Q: What surface does the binder cover?

A: A mostly helical stretch of a bacterial nucleoid-associated protein, along with neighboring loops and the tail of the chain. The binder is an 80-residue minibinder with two helices. Nothing here has been made or tested, so all structures and binding effects are predictions.

Q: These are the starting sequences.

Target: MFDKIKELNELRKQAKKMQDMLKEEVIVVEKGNVKVKIRGDMEVEWVELDGEQRKDLAQAFNAAIKESQKVAAQKMRGQMGDFKIPGF

Binder: NNLTEEEREIAKEILDAAKNFLNIAYSLLRQAKEEAEEEEEEGEEGGAERRARIMALISGATTLIKVASFFIDRVMKIIQ

Co-folded model of the target and the binder:
């Protein structure tokens, strides 16, 4: 097919569908006095500490997760420089 | 470089989604590594259940890597 925009739009629709599937999965984890609700796409929805909602903790955890992912991607780019891996 | 601005923006969104899938896969593999290290420290106690969790993490990561590769390959074929 020669129409790039049509093919790209269909592909974007497929990617969004898969992202939405992950976002719909939720997990609640409890460790001691902390409860965390997190989505399958790794977004923290809420944190409870001693039964109290802590939006500041949820925001901090989401920021840390995003920063960790950025650092991991940067490290992997360095490793790929030593090894030839297609597309990565 | 025969991409329009709109084509470039859409391709970027798709590649960003692929990057998100890879980020999740990386997290699953790191978690599998941590589970394997705990098994070594604690011996074989609960080993079957722990091994099942490790295999599920690796399988999920493998799937996400394949999904990301599919989107990257398809985008590259379209824009070349």
């Amino acid at each position: 097919m020669f129409d790039k925009i049509k093919e790209l739009n269909e592909l974007r629709k497929q990617a969004k569908k898969m992202q939405d599937m992950l976002k719909e999965e939720v997990i609640v984890v409890e460790k001691g006095n902390v409860k965390v609700k997190i989505r399958g796409d790794m977004e923290v929805e809420w944190v409870e500490l001693d039964g109290e909602q802590r939006k500041d903790l949820a925001q901090a955890f989401n920021a840390a997760i995003k920063e960790s992912q950025k650092v991991a991607a940067q490290k992997m780019r360095g490793q790929m420089g030593d090894f030839k891996i297609p597309g990565f | 470089n025969n991409l329009t601005e709109e084509e470039r923006e859409i391709a970027k969104e798709i590649l960003d989604a692929a990057k998100n899938f890879l980020n999740i896969a990386y997290s699953l593999l790191r978690q599998a590594k941590e589970e394997a290290e705990e098994e070594e420290e604690e011996g074989e106690e609960g080993g079957a259940e722990r091994r099942a969790r490790i295999m599920a993490l690796i399988s999920g990561a493998t799937t996400l890597i394949k999904v990301a590769s599919f989107f990257i390959d398809r985008v590259m074929k379209i824009i070349q």

How would you describe the impact of R74Q, in the binder's second helix, on binding?

A: Negligible, most likely. Glutamine removes a positive charge, but neither the starting design nor this variant has a reliably predicted placement on the target, so there are no contacts to compare. The start remains the running best.

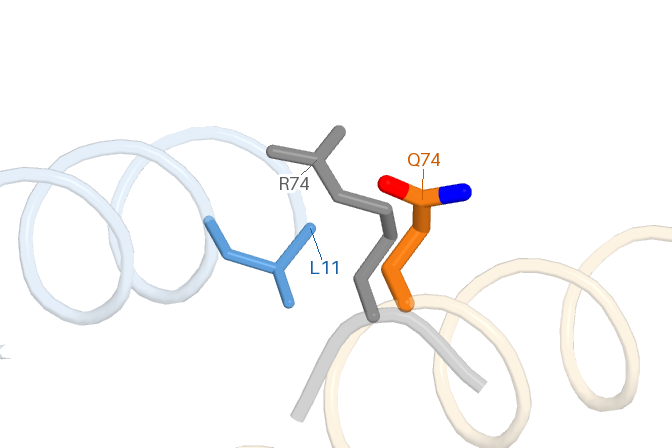
R74Q near target L11, with the old side chain gray, the new one orange and target residues blue. Each close-up shows one of several predicted models, with close polar atoms joined by dashes; the text counts only contacts that most of the models share.

Q: If we swap in F71Y, on the same helix, does the binder hold on any differently?

A: Yes, it is predicted to lose hold. Tyrosine adds a polar hydroxyl to the ring, but with the placement still uncertain, no contact explains the loss.

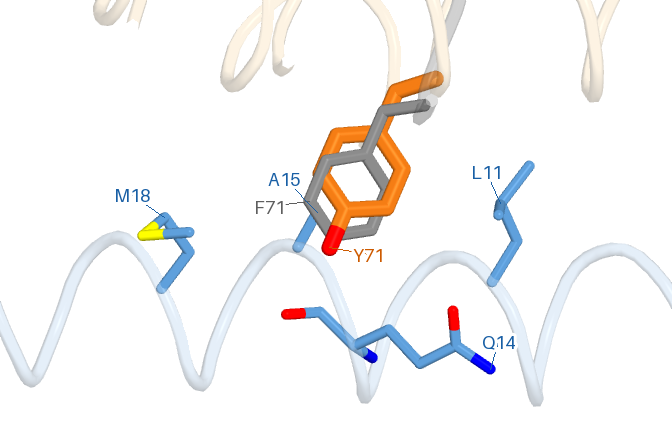
F71Y near target L11, Q14, A15 and M18.

Q: What consequence does F71Y+I78E+I79M have for binding?

A: Predicted binding becomes weaker. The tyrosine now comes with an acid and a flexible methionine near the end of the second helix. No dependable pose emerges, and the three effects cannot be separated.

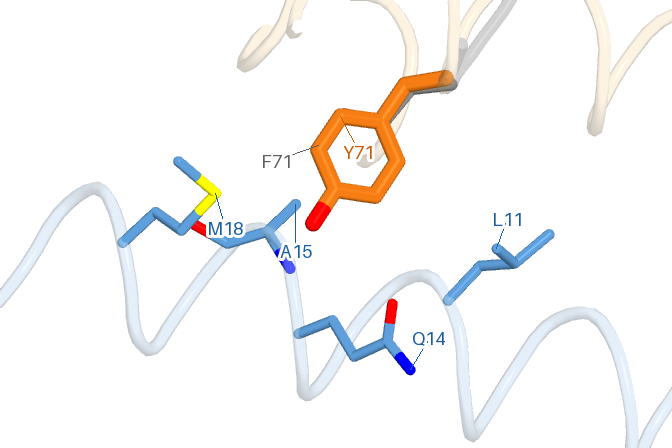
F71Y near target L11, Q14, A15 and M18.

Q: Is the E7L+I78Y variant predicted to be the better binder?

A: No, predicted worse. It replaces an acid in the first helix with leucine and puts a bulky ring in the second, and the model still cannot settle where the binder sits.

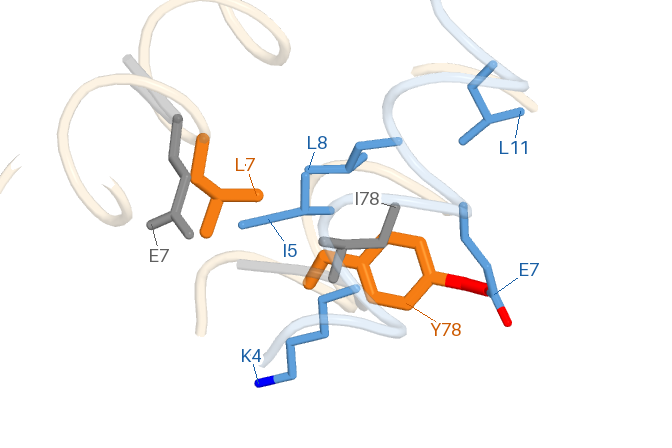
I78Y and E7L near target K4, I5, E7, L8 and L11, with the old binder overlaid on the new pose.

Q: How would you describe the impact of R74F?

A: Negative, most likely. An aromatic ring here fares worse than the arginine, whereas glutamine roughly matches it. With no trustworthy pose, the reason is unclear.

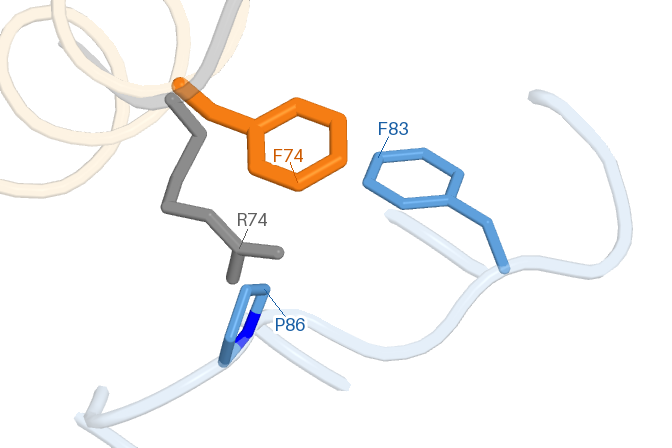
R74F near target F83 and P86, with the old binder overlaid on the new pose.

Q: With E7V+I78L, does the binder hold on any differently?

A: Yes, its predicted hold weakens. Again a hydrophobic residue replaces the binder's E7, this time with a conservative swap at 78, and again the placement stays unresolved.

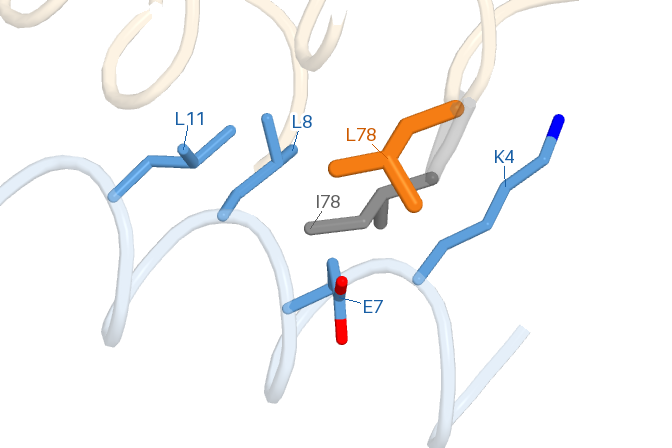
I78L near target K4, E7, L8 and L11.

Q: What consequence does E5P+S27F have?

A: Predicted binding becomes stronger, and the binder now takes a well-defined position. Both edits lie in the first helix. F27 packs against target M42, plausibly giving a hydrophobic anchor that serine is too small and polar to supply. P5 makes no consistent contact, though proline can suit a helix's first turn, so either edit may contribute. This becomes the running best.

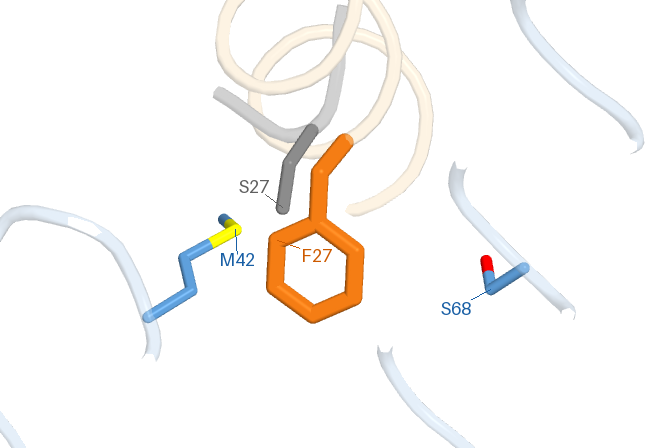
S27F near target M42 and S68.

Q: Is L3F+E6Q+I79K predicted to be the better binder?

A: No, predicted comparable. In the binder's opening loop, L3 only grazes target K4, while F3 rests on target K4 and L8. Q6 lies against target I5, as E6 does. At the other end, K79 gives up isoleucine's contact with target P86 and just brushes target K4. Gain and loss may cancel, and the edits are not kept.

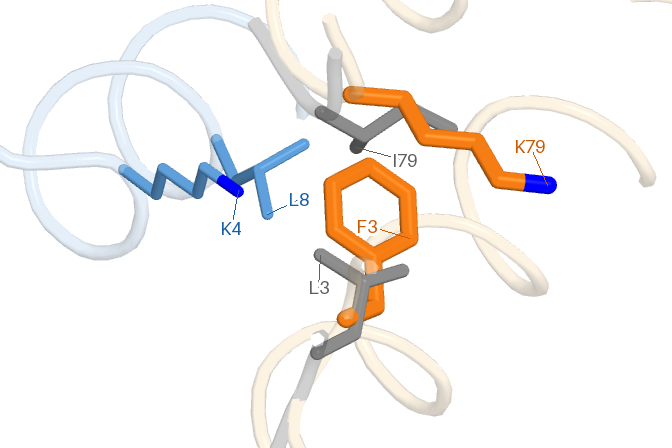
L3F and I79K near target K4 and L8, with the old binder overlaid on the new pose.

Q: How would you describe the impact of E39I, late in the first helix?

A: Negative, most likely, and the pose becomes uncertain again. The binder's E39 has no regular partner on the target, so contacts do not explain this. Perhaps an exposed position tolerates isoleucine poorly.

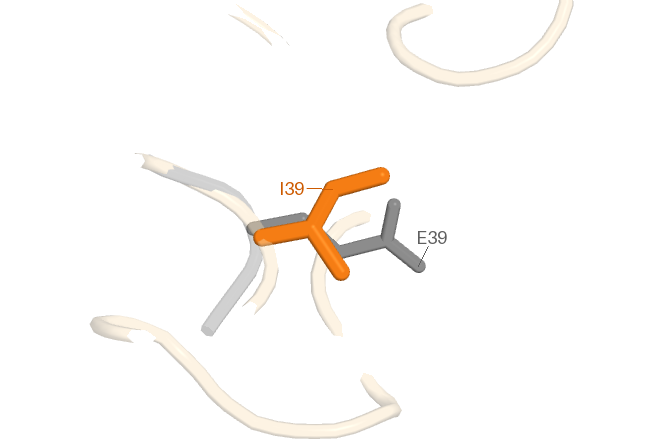
E39I overlaid on the earlier design's pose, with no target residue close enough to draw.

Q: Does I24R, also in the first helix, change the binder's hold?

A: Not really; the prediction is about the same as before. Isoleucine sits against target D41 and M42. Arginine instead lies along target L22 and G40 and hydrogen-bonds to the G40 backbone. That looks like an even trade, and I24 stays.

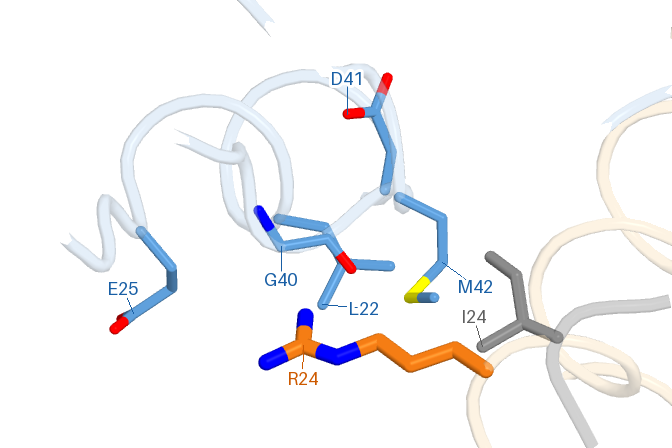
I24R near target L22, E25, G40, D41 and M42.

Q: What consequence does I10Y+R74M+I78N have?

A: Predicted binding becomes much weaker, and the defined pose is lost. In the running best, binder I10 contacts target I5, L8 and R12, binder R74 contacts target L11, and binder I78 contacts target K4, E7 and L8. All three thus grip the target's first helix. A bulky ring and a polar amide may fit poorly around its L8, though no single edit can be blamed.

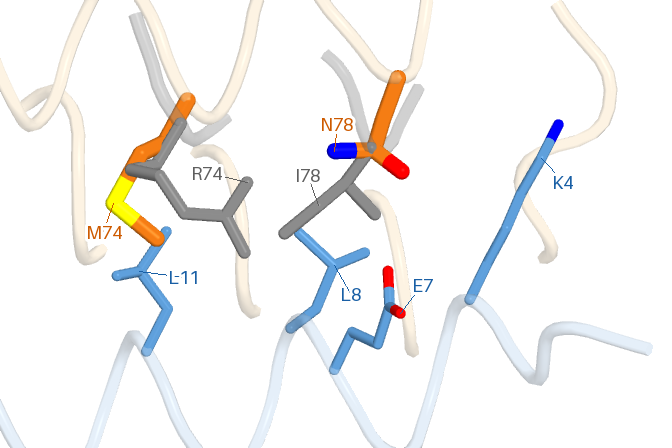
I78N and R74M near target K4, E7, L8 and L11, overlaid on the earlier design's pose.

Q: Is N20Q predicted to be the better binder?

A: Yes, predicted better. Asparagine, midway along the binder's first helix, hardly reaches target Q19. Glutamine carries the same amide one carbon farther out and forms a hydrogen bond with it. The extra reach probably explains the gain, and Q20 joins the running best.

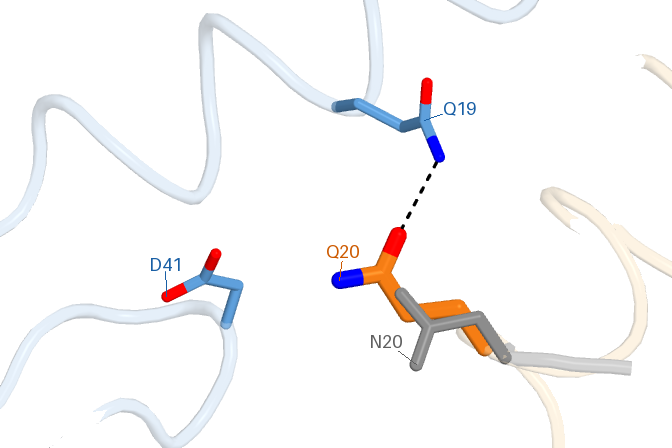
N20Q near target Q19 and D41.

Q: How would you describe the impact of F70W?

A: Negligible, most likely. Either ring leans from the second helix onto target L11, and the larger one finds no new partner. F70 stays.

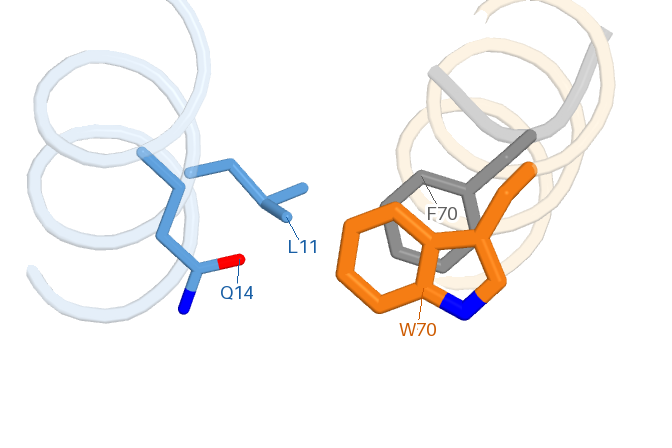
F70W near target L11 and Q14.

Q: With R8V, early in the first helix, does the binder hold on any differently?

A: Not really; the modelled hold is similar. Arginine hydrogen-bonds to the backbone of target G87 and lies against target F88, and valine keeps neither contact. Elsewhere, binder R30 gains a hydrogen bond to target S68. That may compensate, or the contacts at the target's tip may be worth little. R8 stays.

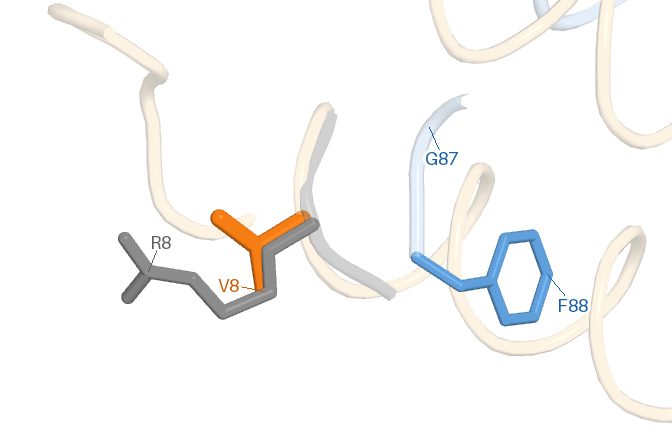
R8V near target G87 and F88.

Q: What consequence does M76K, in the second helix, have?

A: Predicted binding becomes stronger. Methionine touches target I85 and P86, while lysine keeps only I85, so the local contacts do not explain it. Farther away, binder Y26 gains contact with the target's own M76, and binder F27 with target S68, suggesting that the complex settles a little differently. K76 enters the running best.

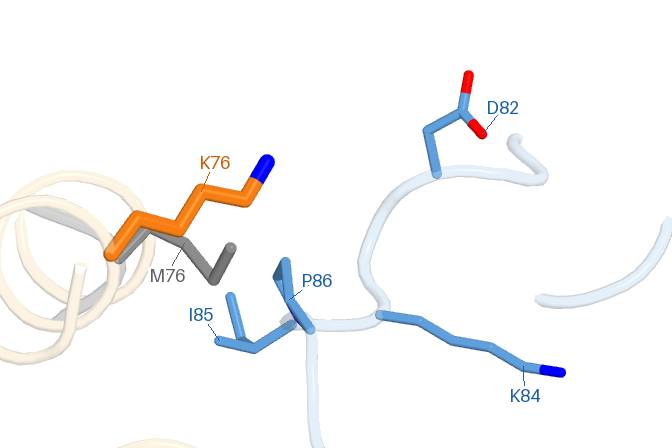
M76K near target D82, K84, I85 and P86.

Q: Is L28R+E34M+I78V predicted to be the better binder?

A: Yes, predicted better. In the first helix, L28 has no lasting contact, whereas R28 forms a salt bridge with target E25 and a hydrogen bond to the target's G40 backbone. Position 34 stays clear of the target, and V78 keeps isoleucine's contacts with target K4, E7 and L8.

Binder L15 also picks up target F88, binder L64 meets target L22, and binder R74 pairs with target E7. A long cation reaching an acid is an appealing explanation, but R28 is not tried alone. All three edits carry forward.

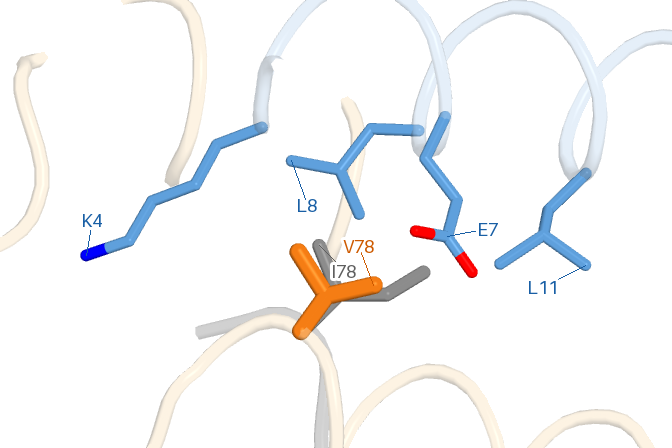
I78V near target K4, E7, L8 and L11.

Q: How would you describe the impact of V67S+R74Q, both in the second helix?

A: Positive, most likely. Serine sits against target M18, which valine only skims. Q74 keeps the contact with target L11 but gives up the salt bridge to target E7. Binder N23 gains target M76 and binder F27 gains target A72, while binder F71 leaves target L11.

The smaller residue at 67 may let the helices seat better. R74Q alone makes little difference in the starting design, but that design lacks a clear pose, so the credit remains unassigned. The pair joins the running best.

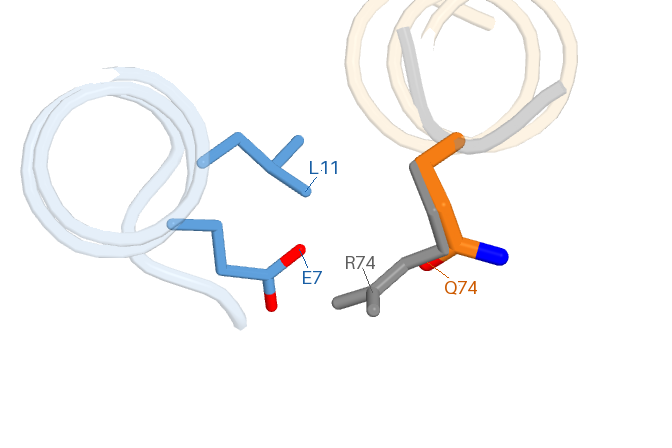
R74Q near target E7 and L11.

Q: With I10A+I14T, does the binder hold on any differently?

A: Yes, it is predicted to lose hold. Both first-helix isoleucines shrink. A10 keeps target L8 and R12 but loses N9. T14 keeps target L11 and hydrogen-bonds to the target's R12 backbone, but no longer covers L8.

Binder A11, V75 and I79 close in on target L8, while binder L3 loses target F88 and binder N23 loses its hydrogen bond to target Q69 and its contact with target M76. The rearrangement apparently cannot replace the lost hydrophobic bulk, and the isoleucines stay.

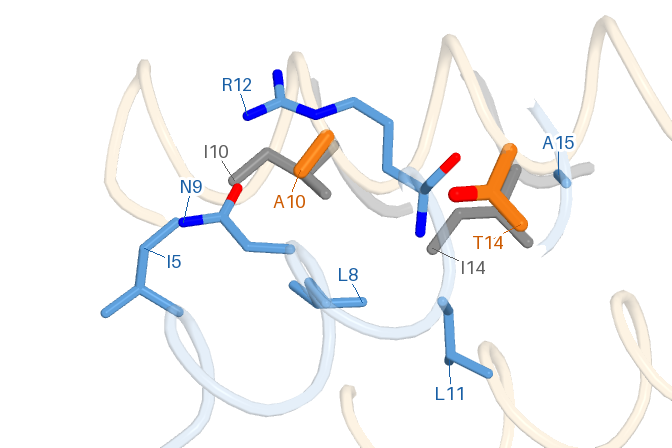
I10A and I14T near target I5, L8, N9, L11, R12 and A15.

Q: What consequence does I24A have?

A: Predicted binding becomes weaker. Alanine loses target D41 and M42 and scarcely reaches target L22 and G40. Nearby, binder N23 loses its links to target Q69 and M76, and binder F27 leaves target S68. New contacts, from binder F21 to target A15 and a salt bridge from binder E38 to target K31, do not make up for it. Since arginine is tolerated here, the position seems to need size more than strict hydrophobicity.

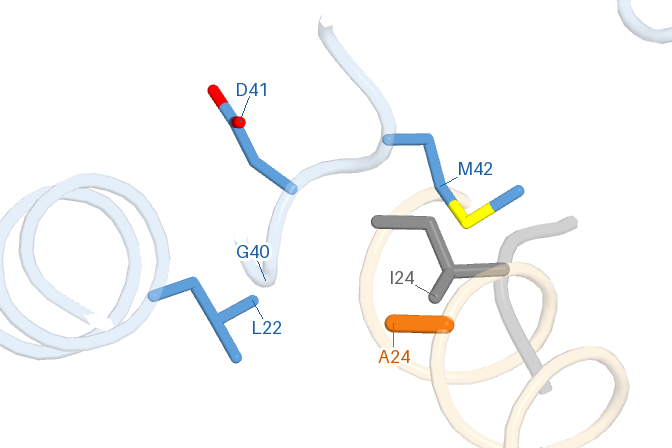
I24A near target L22, G40, D41 and M42.

Q: Which design is best overall?

A: The one carrying E5P+N20Q+S27F+L28R+E34M+V67S+R74Q+M76K+I78V. It is predicted to bind far better than the start, with a confidently modelled interface.

Final binder: NNLTPEEREIAKEILDAAKQFLNIAYFRLRQAKMEAEEEEEEGEEGGAERRARIMALISGATTLIKSASFFIDQVKKVIQ

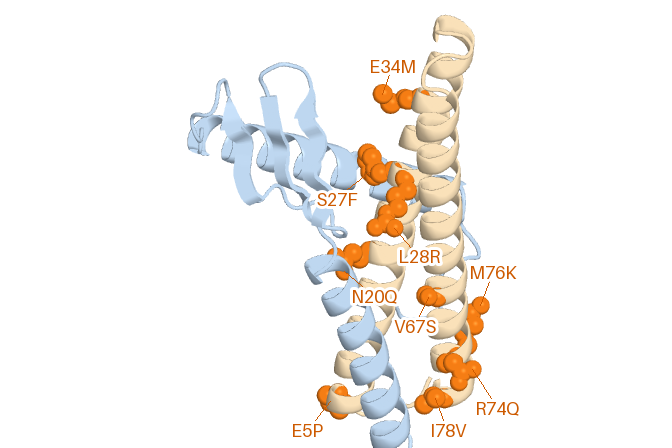
The final complex, with the target pale blue, the binder pale orange and side chains that differ from the start as orange spheres.

Q: What does this target want from a binder?

A: The predictions favor aliphatic side chains along the target's first helix, with binder I10, I14 and V78 around target L8, and binder rings F21, F70 and F71 covering the stretch from target L11 to L22. They also favor an aromatic at binder 27 against target M42, S68, Q69 and A72, with a sizeable neighbor at 24. Binder L15, I72, V75 and K76 hold the target's tail around I85.

Polar side chains do well where they reach a partner, as binder Q20 does with target Q19 and binder R28 with target E25. A small residue at 67 and glutamine at 74 are favored together. Only Q20 and K76 show their gains as single edits.

The predictions argue against shrinking binder 24, or 10 and 14 together, against combining a ring at 10 with methionine at 74 and asparagine at 78, and against isoleucine at 39, even though it lies away from the interface.